Student: The target is a Macro domain-containing protein, with this sequence: MTSKVTDIFVFGSNLAGIHGAGAARFAVLHHGAIYGRGIGIQGRSYGIPTKGWKIETLPLEEISGYVERFKEFARSNPDWTFYITPIGCGLAGYKRPQIRPMFDGMPENCRFAETWEDADL

The starting minibinder has this sequence: MLSREELKRRFMRLARASERLKRRVFGDKSDAELAAMFDAAFDAYGEANGHALFDRMEADLERLDRAER

Backbone model:
Amino acid sequence: MTSKVTDIFVFGSNLAGIHGAGAARFAVLHHGAIYGRGIGIQGRSYGIPTKGWKIETLPLEEISGYVERFKEFARSNPDWTFYITPIGCGLAGYKRPQIRPMFDGMPENCRFAETWEDADL
Amino acid sequence: MLSREELKRRFMRLARASERLKRRVFGDKSDAELAAMFDAAFDAYGEANGHALFDRMEADLERLDRAER
Repeated sequence: MTSKVTDIFVFGSNLAGIHGAGAARFAVLHHGAIYGRGIGIQGRSYGIPTKGWKIETLPLEEISGYVERFKEFARSNPDWTFYITPIGCGLAGYKRPQIRPMFDGMPENCRFAETWEDADL
Repeated sequence: MLSREELKRRFMRLARASERLKRRVFGDKSDAELAAMFDAAFDAYGEANGHALFDRMEADLERLDRAER
């Protein structure tokens, strides 16, 4: 039985922390995300960069590195539950099958959010 | 529609509406860092999309500021 459970909204960010649309905007409004913070924990949310300082789409290899940092953070915080949105699949333009395998081996306290359901066209 | 400089001034004013709002939404970013963030986002999005972005952000900031009072 945990003594404390905190739900963390995991969203795709840009390195500059401009959370102006999509899941990032939702995170500011509802989960305490911080404008200007592109990476990591912020309020009750976690930013995984999928776009760079100029809002350019990052290569999959770079996104994968940030996902590994996220998985390590999640392992270090087992009392929290992380709800992972389909990062990189909005304005960054990737498809869910390109991103989803990056989360293989994620710890048990991570969940895929309902928004991973097939809606890509 | 406002000029880019007018929009920037308005954004900076709203971002500084209270110290609690600034800390909650922008953390410990300096005013210079916030101004640089505005410029980088606007340059990246271009004129029309930059206006739309910051109109949304201003509305969000006003909503959060009202809730923080």

Tutor: Every structure here, and every gain, loss or tie, is computed rather than measured.

Student: Does the design with Arg24Gln and Tyr45Leu weaken or strengthen the binder's association with the target?

Tutor: It is predicted to weaken it, so the starting design remains the current lead. Binder Arg24 only grazes the target around Val28 and Leu29, while binder Tyr45 rests on target Ile55. The edited binder cannot be placed reliably, and neither edit can be blamed alone.

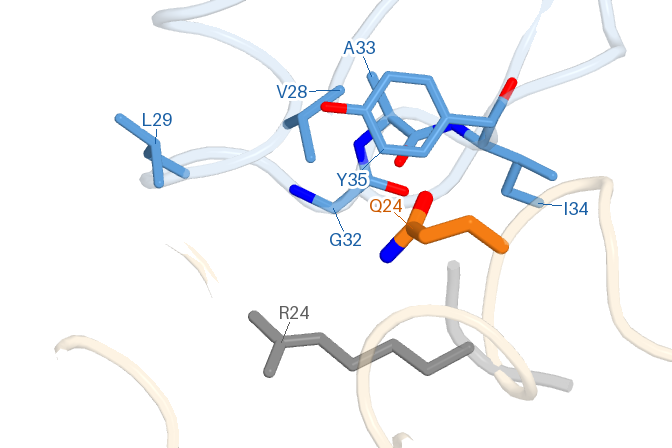
Arg24Gln is overlaid on the earlier pose near target Val28, Leu29 and Tyr35, with the old side chain gray, the new one orange and target residues blue. Each close-up shows one of several predicted models, with close polar atoms joined by dashes; some don't hold up in repeat predictions, and the text doesn't count them.

Student: True or false: Arg56Gln would outperform the current lead.

Tutor: False, the two are predicted to tie, and Arg56 stays. This binder arginine hydrogen-bonds to the backbone of target Gly20 but lies against the likewise positive target Arg25. Glutamine might trade a useful bond for less repulsion, though its pose is too uncertain to tell.

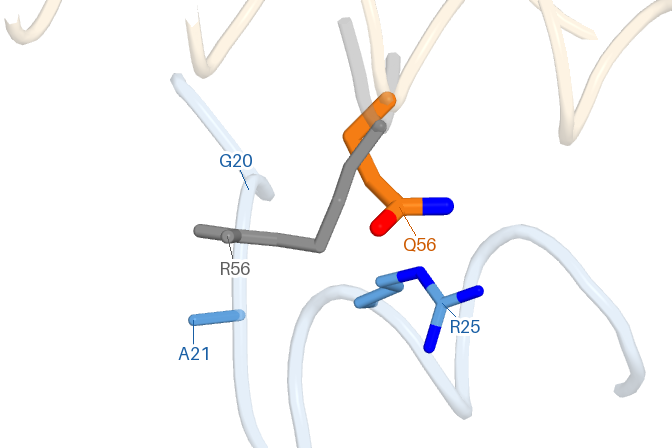
Arg56Gln is shown with target Gly20, Ala21 and Arg25.

Student: Evaluate Arg24Leu with Asp60Leu: better binder, worse binder, or equivalent?

Tutor: A worse binder, by prediction, so both edits are dropped. Binder Asp60 forms a salt bridge with target Arg25 and touches target Leu29. Leucine cannot keep that charge pairing, a plausible cost, but there is no dependable pose and binder Arg24 changes too.

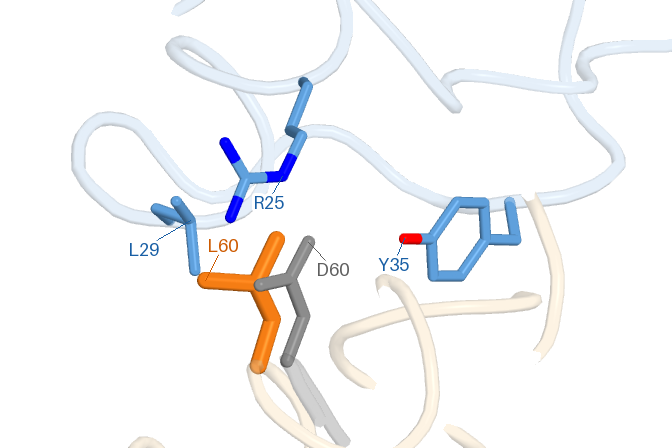
Asp60Leu is overlaid on the earlier pose beside target Arg25, Leu29 and Tyr35.

Student: Does Met57Phe weaken or strengthen the association?

Tutor: It does neither in the prediction, and Met57 stays. Either side chain lies against target Tyr35, so the ring finds no new partner. Binder Met37 picks up a contact with target Gly36, without evident benefit.

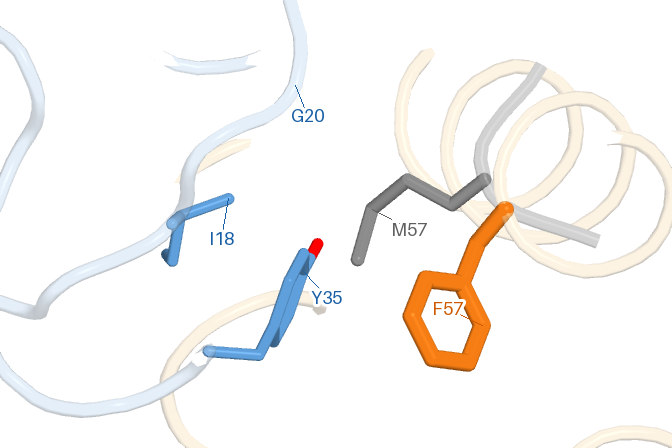
Met57Phe is shown with target Ile18, Gly20 and Tyr35.

Student: True or false: Leu53Phe would bind the target better than the current lead.

Tutor: True, it is predicted to, and it becomes the current lead. Leu53, in the binder's fourth helix, contacts target Ile18 and Gly20. Phenylalanine keeps both and also reaches target Tyr35, while binder Met37 gains target Gly36. The larger, flat side chain probably fills the space between these target loops more fully.

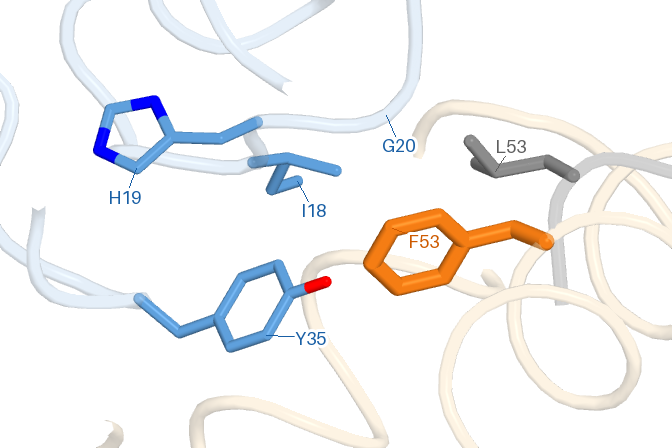
Leu53Phe is shown with target Ile18, His19, Gly20 and Tyr35.

Student: How does Ala44Ser rate: better, worse, or equivalent?

Tutor: Worse in predicted binding, so alanine stays. Ala44, in the binder's third helix, nestles against target Lys54 and Ile55. The serine design has no trustworthy pose. Its hydroxyl may be costly to bury where a small nonpolar side chain fits.

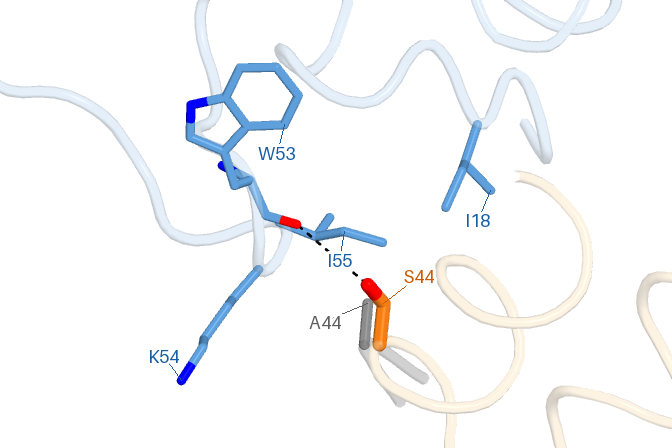
Ala44Ser is shown with target Ile18, Trp53, Lys54 and Ile55.

Student: Does Met57Ile loosen or tighten the binder's hold?

Tutor: It is expected to loosen it, and the edit is dropped. Both residues touch target Tyr35, so the contacts don't explain the loss. Isoleucine branches close to the backbone and may fit this helical position less comfortably than methionine or phenylalanine.

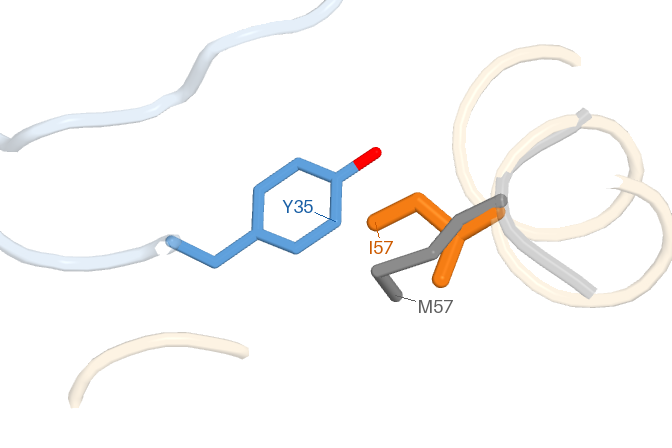
Met57Ile is shown with target Tyr35.

Student: True or false: Ala40Leu with Tyr45Leu would outperform the current lead.

Tutor: True, by a large predicted margin, and both edits carry forward. Binder Ala40 only brushes target Ile18, whereas Leu40 reaches target Ala16 and Trp53. Binder Tyr45 contacts target Ile18 and Ile55, and Leu45 keeps just Ile18. The added nonpolar packing from Leu40 is an appealing explanation, but the edits arrive together, so neither earns the credit alone.

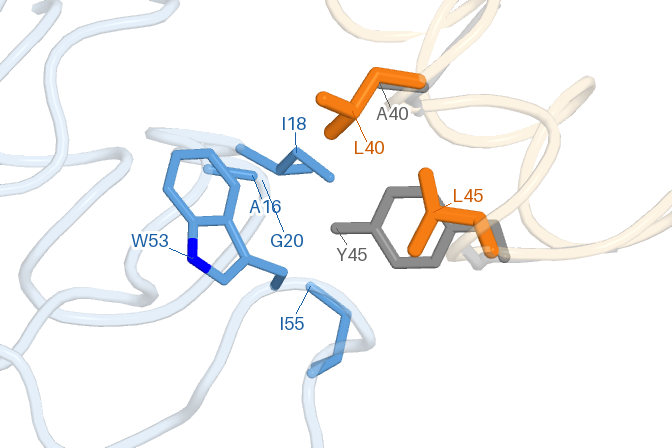
Ala40Leu and Tyr45Leu are shown with target Ala16, Ile18, Trp53 and Ile55.

Student: Evaluate Phe53Leu in this design: better binder, worse binder, or equivalent?

Tutor: A far worse binder, as modelled, so Phe53 stays. Leucine retains target Gly20 but loses Ile18 and Tyr35. Elsewhere, binder Arg24 and Lys29 lose hydrogen bonds to the backbones of target Leu29 and Tyr35, respectively, and binder Met37 leaves target Gly36. The ring appears to help seat the wider interface.

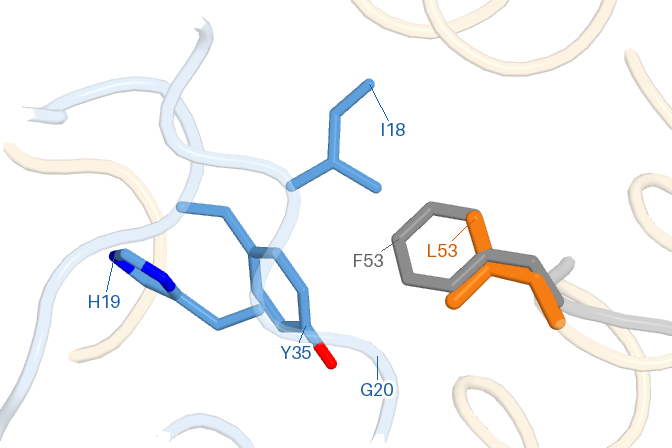
Phe53Leu is shown with target Ile18, His19, Gly20 and Tyr35.

Student: Does Met57Arg weaken or strengthen the association?

Tutor: It greatly weakens the predicted association, and methionine stays. Binder Met57 leans on target Tyr35, while the arginine design cannot be positioned with confidence. A charge is probably unwelcome at this packing site, where nonpolar replacements do less harm or none.

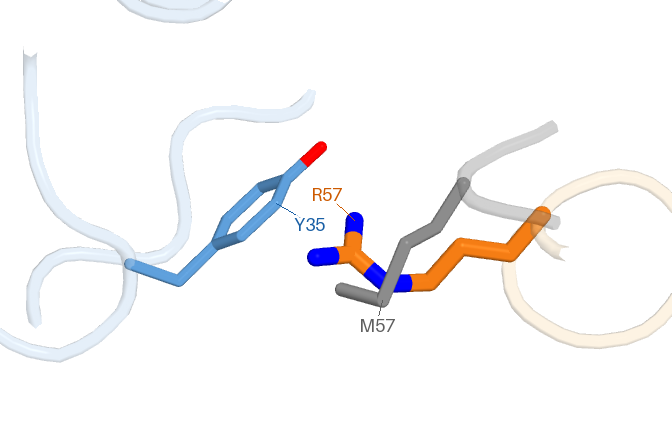
Met57Arg is overlaid on the earlier pose beside target Tyr35.

Student: True or false: Arg24Tyr would beat the current lead at binding.

Tutor: False, it is predicted to fall far behind, so Arg24 stays. In the current lead, this binder arginine hydrogen-bonds to the backbone of target Val28 and Leu29. Tyrosine merely skims target Gly32, Ala33 and Ile34, and binder Leu45 shifts from target Ile18 to Ile55. Arginine's flexible reach and hydrogen-bond donors likely suit this target helix in a way a rigid ring cannot.

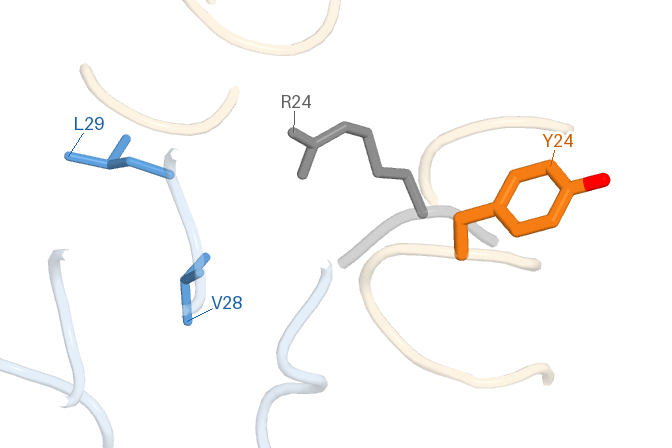
Arg24Tyr is shown with target Val28 and Leu29.

Student: Is the Met37Phe design a better, worse, or equivalent binder?

Tutor: Better, by prediction, and it becomes the current lead. Met37, in the binder's third helix, touches target Tyr35 and Gly36. Phenylalanine keeps those and adds target Ile18, while binder Val25 gains target Val28. Like binder Phe53, this ring spans target Ile18 and Tyr35, which may bury more of their surface.

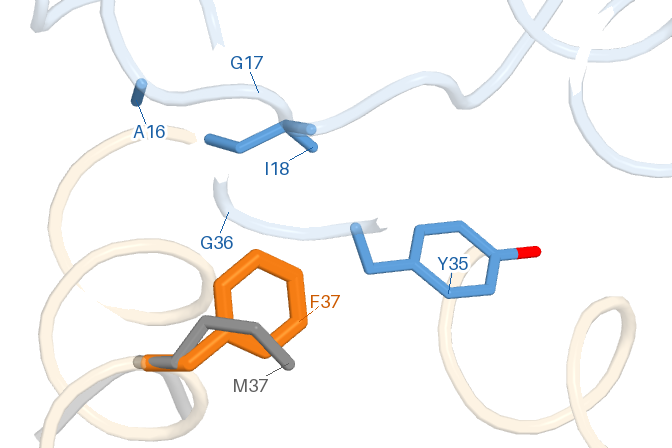
Met37Phe is shown with target Ile18, Tyr35 and Gly36.

Student: Does Lys29His weaken or strengthen binding?

Tutor: Neither, as computed, so lysine stays. Lys29, in a binder loop, hydrogen-bonds to the backbone of target Tyr35. Histidine instead rests on target Gly36, and binder Arg24 gains a bond to the backbone of target Val28. These exchanges may roughly cancel.

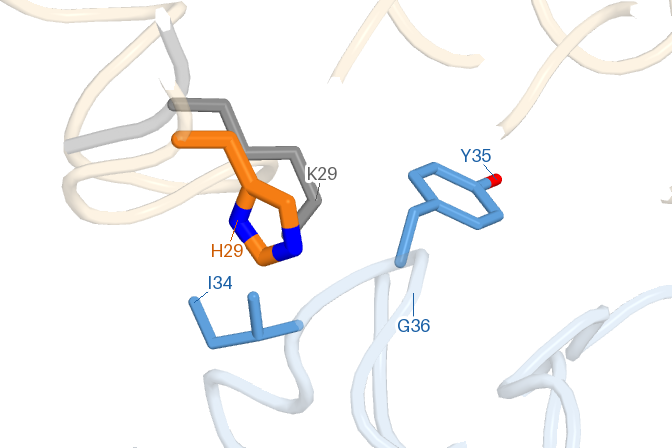
Lys29His is shown with target Ile34, Tyr35 and Gly36.

Student: True or false: Phe37Met with Leu45Phe would outperform the current lead.

Tutor: False, it is predicted to underperform badly, and neither edit is kept. Binder Met37 holds target Ile18 and Tyr35 but loses Gly36, which binder Lys29 now touches, and binder Val25 leaves target Val28. Binder Phe45 keeps target Ile18 and adds Ile55, so an extra contact is no guarantee of improvement. Undoing Met37Phe probably contributes, though the share due to Leu45Phe is unclear.

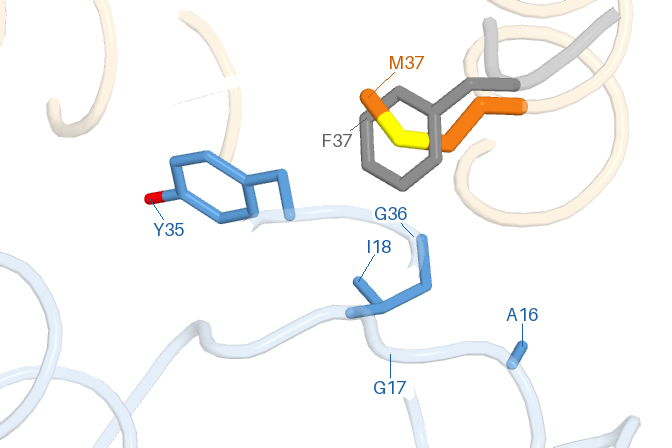
Phe37Met is shown with target Ile18, Tyr35 and Gly36.

Student: Evaluate Phe53Leu with Asp55Glu: better, worse, or equivalent?

Tutor: Worse in computed binding, so the current lead stands. Binder Leu53 keeps target Ile18 but gives up Gly20 and Tyr35, and binder Leu45 loses target Ile18. Binder position 55 makes no consistent target contact with either acid. The missing ring is the likelier cause, since Phe53Leu alone also hurts an earlier design.

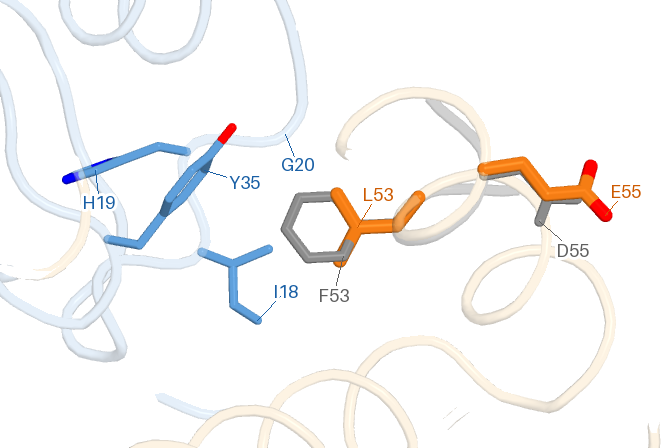
Phe53Leu and Asp55Glu are shown with target Ile18, Gly20 and Tyr35.

Student: Does Lys29Phe weaken or strengthen the association?

Tutor: It is expected to do neither, and Lys29 stays. As with histidine, the bond to the backbone of target Tyr35 gives way to contact with target Gly36. Binder Arg24 gains a bond to the backbone of target Val28, while binder Val25 loses touch with that residue. This binder loop position seems tolerant.

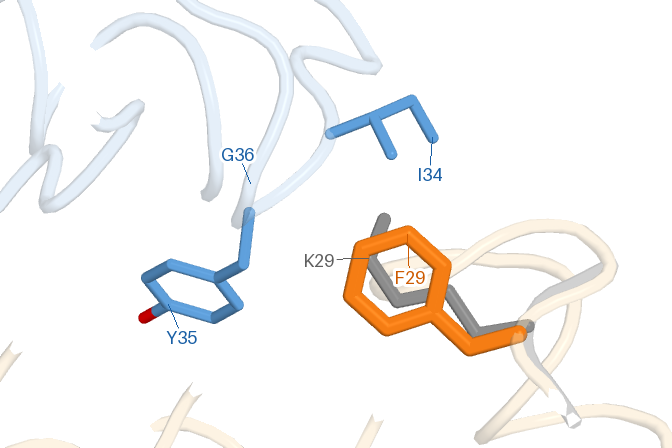
Lys29Phe is shown with target Ile34, Tyr35 and Gly36.

Student: True or false: Leu40Arg would bind better than the current lead.

Tutor: False, the prediction is a tie, and leucine stays. Binder Leu40 contacts target Ala16 and Trp53, while arginine keeps only Trp53. Arginine's long chain and flat, charged tip can both lie favorably against an aromatic ring, which may make up for the lost contact.

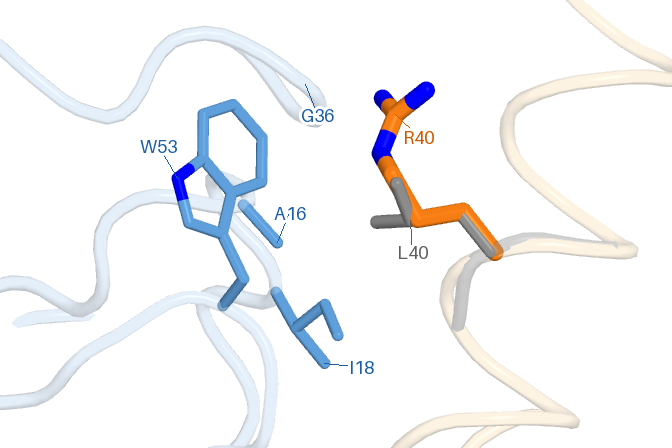
Leu40Arg is shown with target Ala16, Ile18 and Trp53.

Student: Which design comes out best overall?

Tutor: The one carrying Met37Phe, Ala40Leu, Tyr45Leu and Leu53Phe. It is predicted to bind far better than the start, and its interface is modelled with confidence.

Its sequence is: MLSREELKRRFMRLARASERLKRRVFGDKSDAELAAFFDLAFDALGEANGHAFFDRMEADLERLDRAER

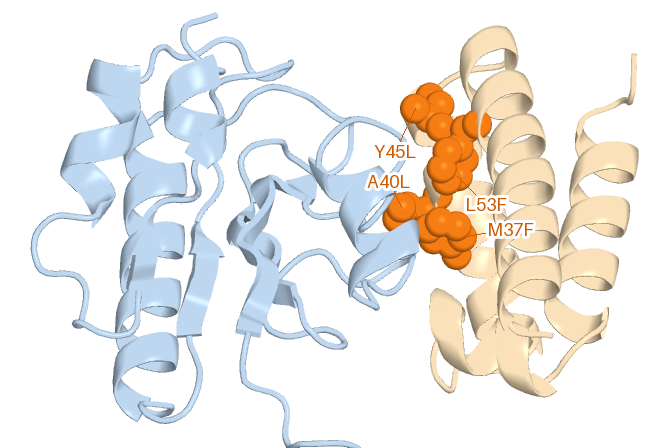
The whole final complex is shown with the target pale blue, the binder pale orange and the side chains that differ from the start as orange spheres.

Student: What does this target want from a binder?

Tutor: The predictions favor nonpolar cover over the target loops bearing Ile18 and Tyr35. Phenylalanines at binder positions 37 and 53 each span both residues, and each has support from a single edit. Around them, binder Val25, Phe26 and Met57 meet target Tyr35, with Val25 adding a backbone-to-backbone hydrogen bond, while binder Ala41 and Leu45 meet target Ile18. Leucines at binder positions 40 and 45 are favored as a pair, though arginine at 40 also reaches target Trp53 and does about as well.

Along the target helix, the favored design keeps polar partners: binder Arg24 for the backbone of target Leu29, and binder Asp60 for target Arg25, although no design changes Asp60 alone. There is some freedom too, since binder position 29 accepts histidine or phenylalanine, and 57 accepts phenylalanine.

In the binder, the predictions argue against shrinking Phe53 to leucine, replacing Arg24 with tyrosine, putting serine at 44, placing isoleucine or especially arginine at 57, and combining methionine at 37 with phenylalanine at 45.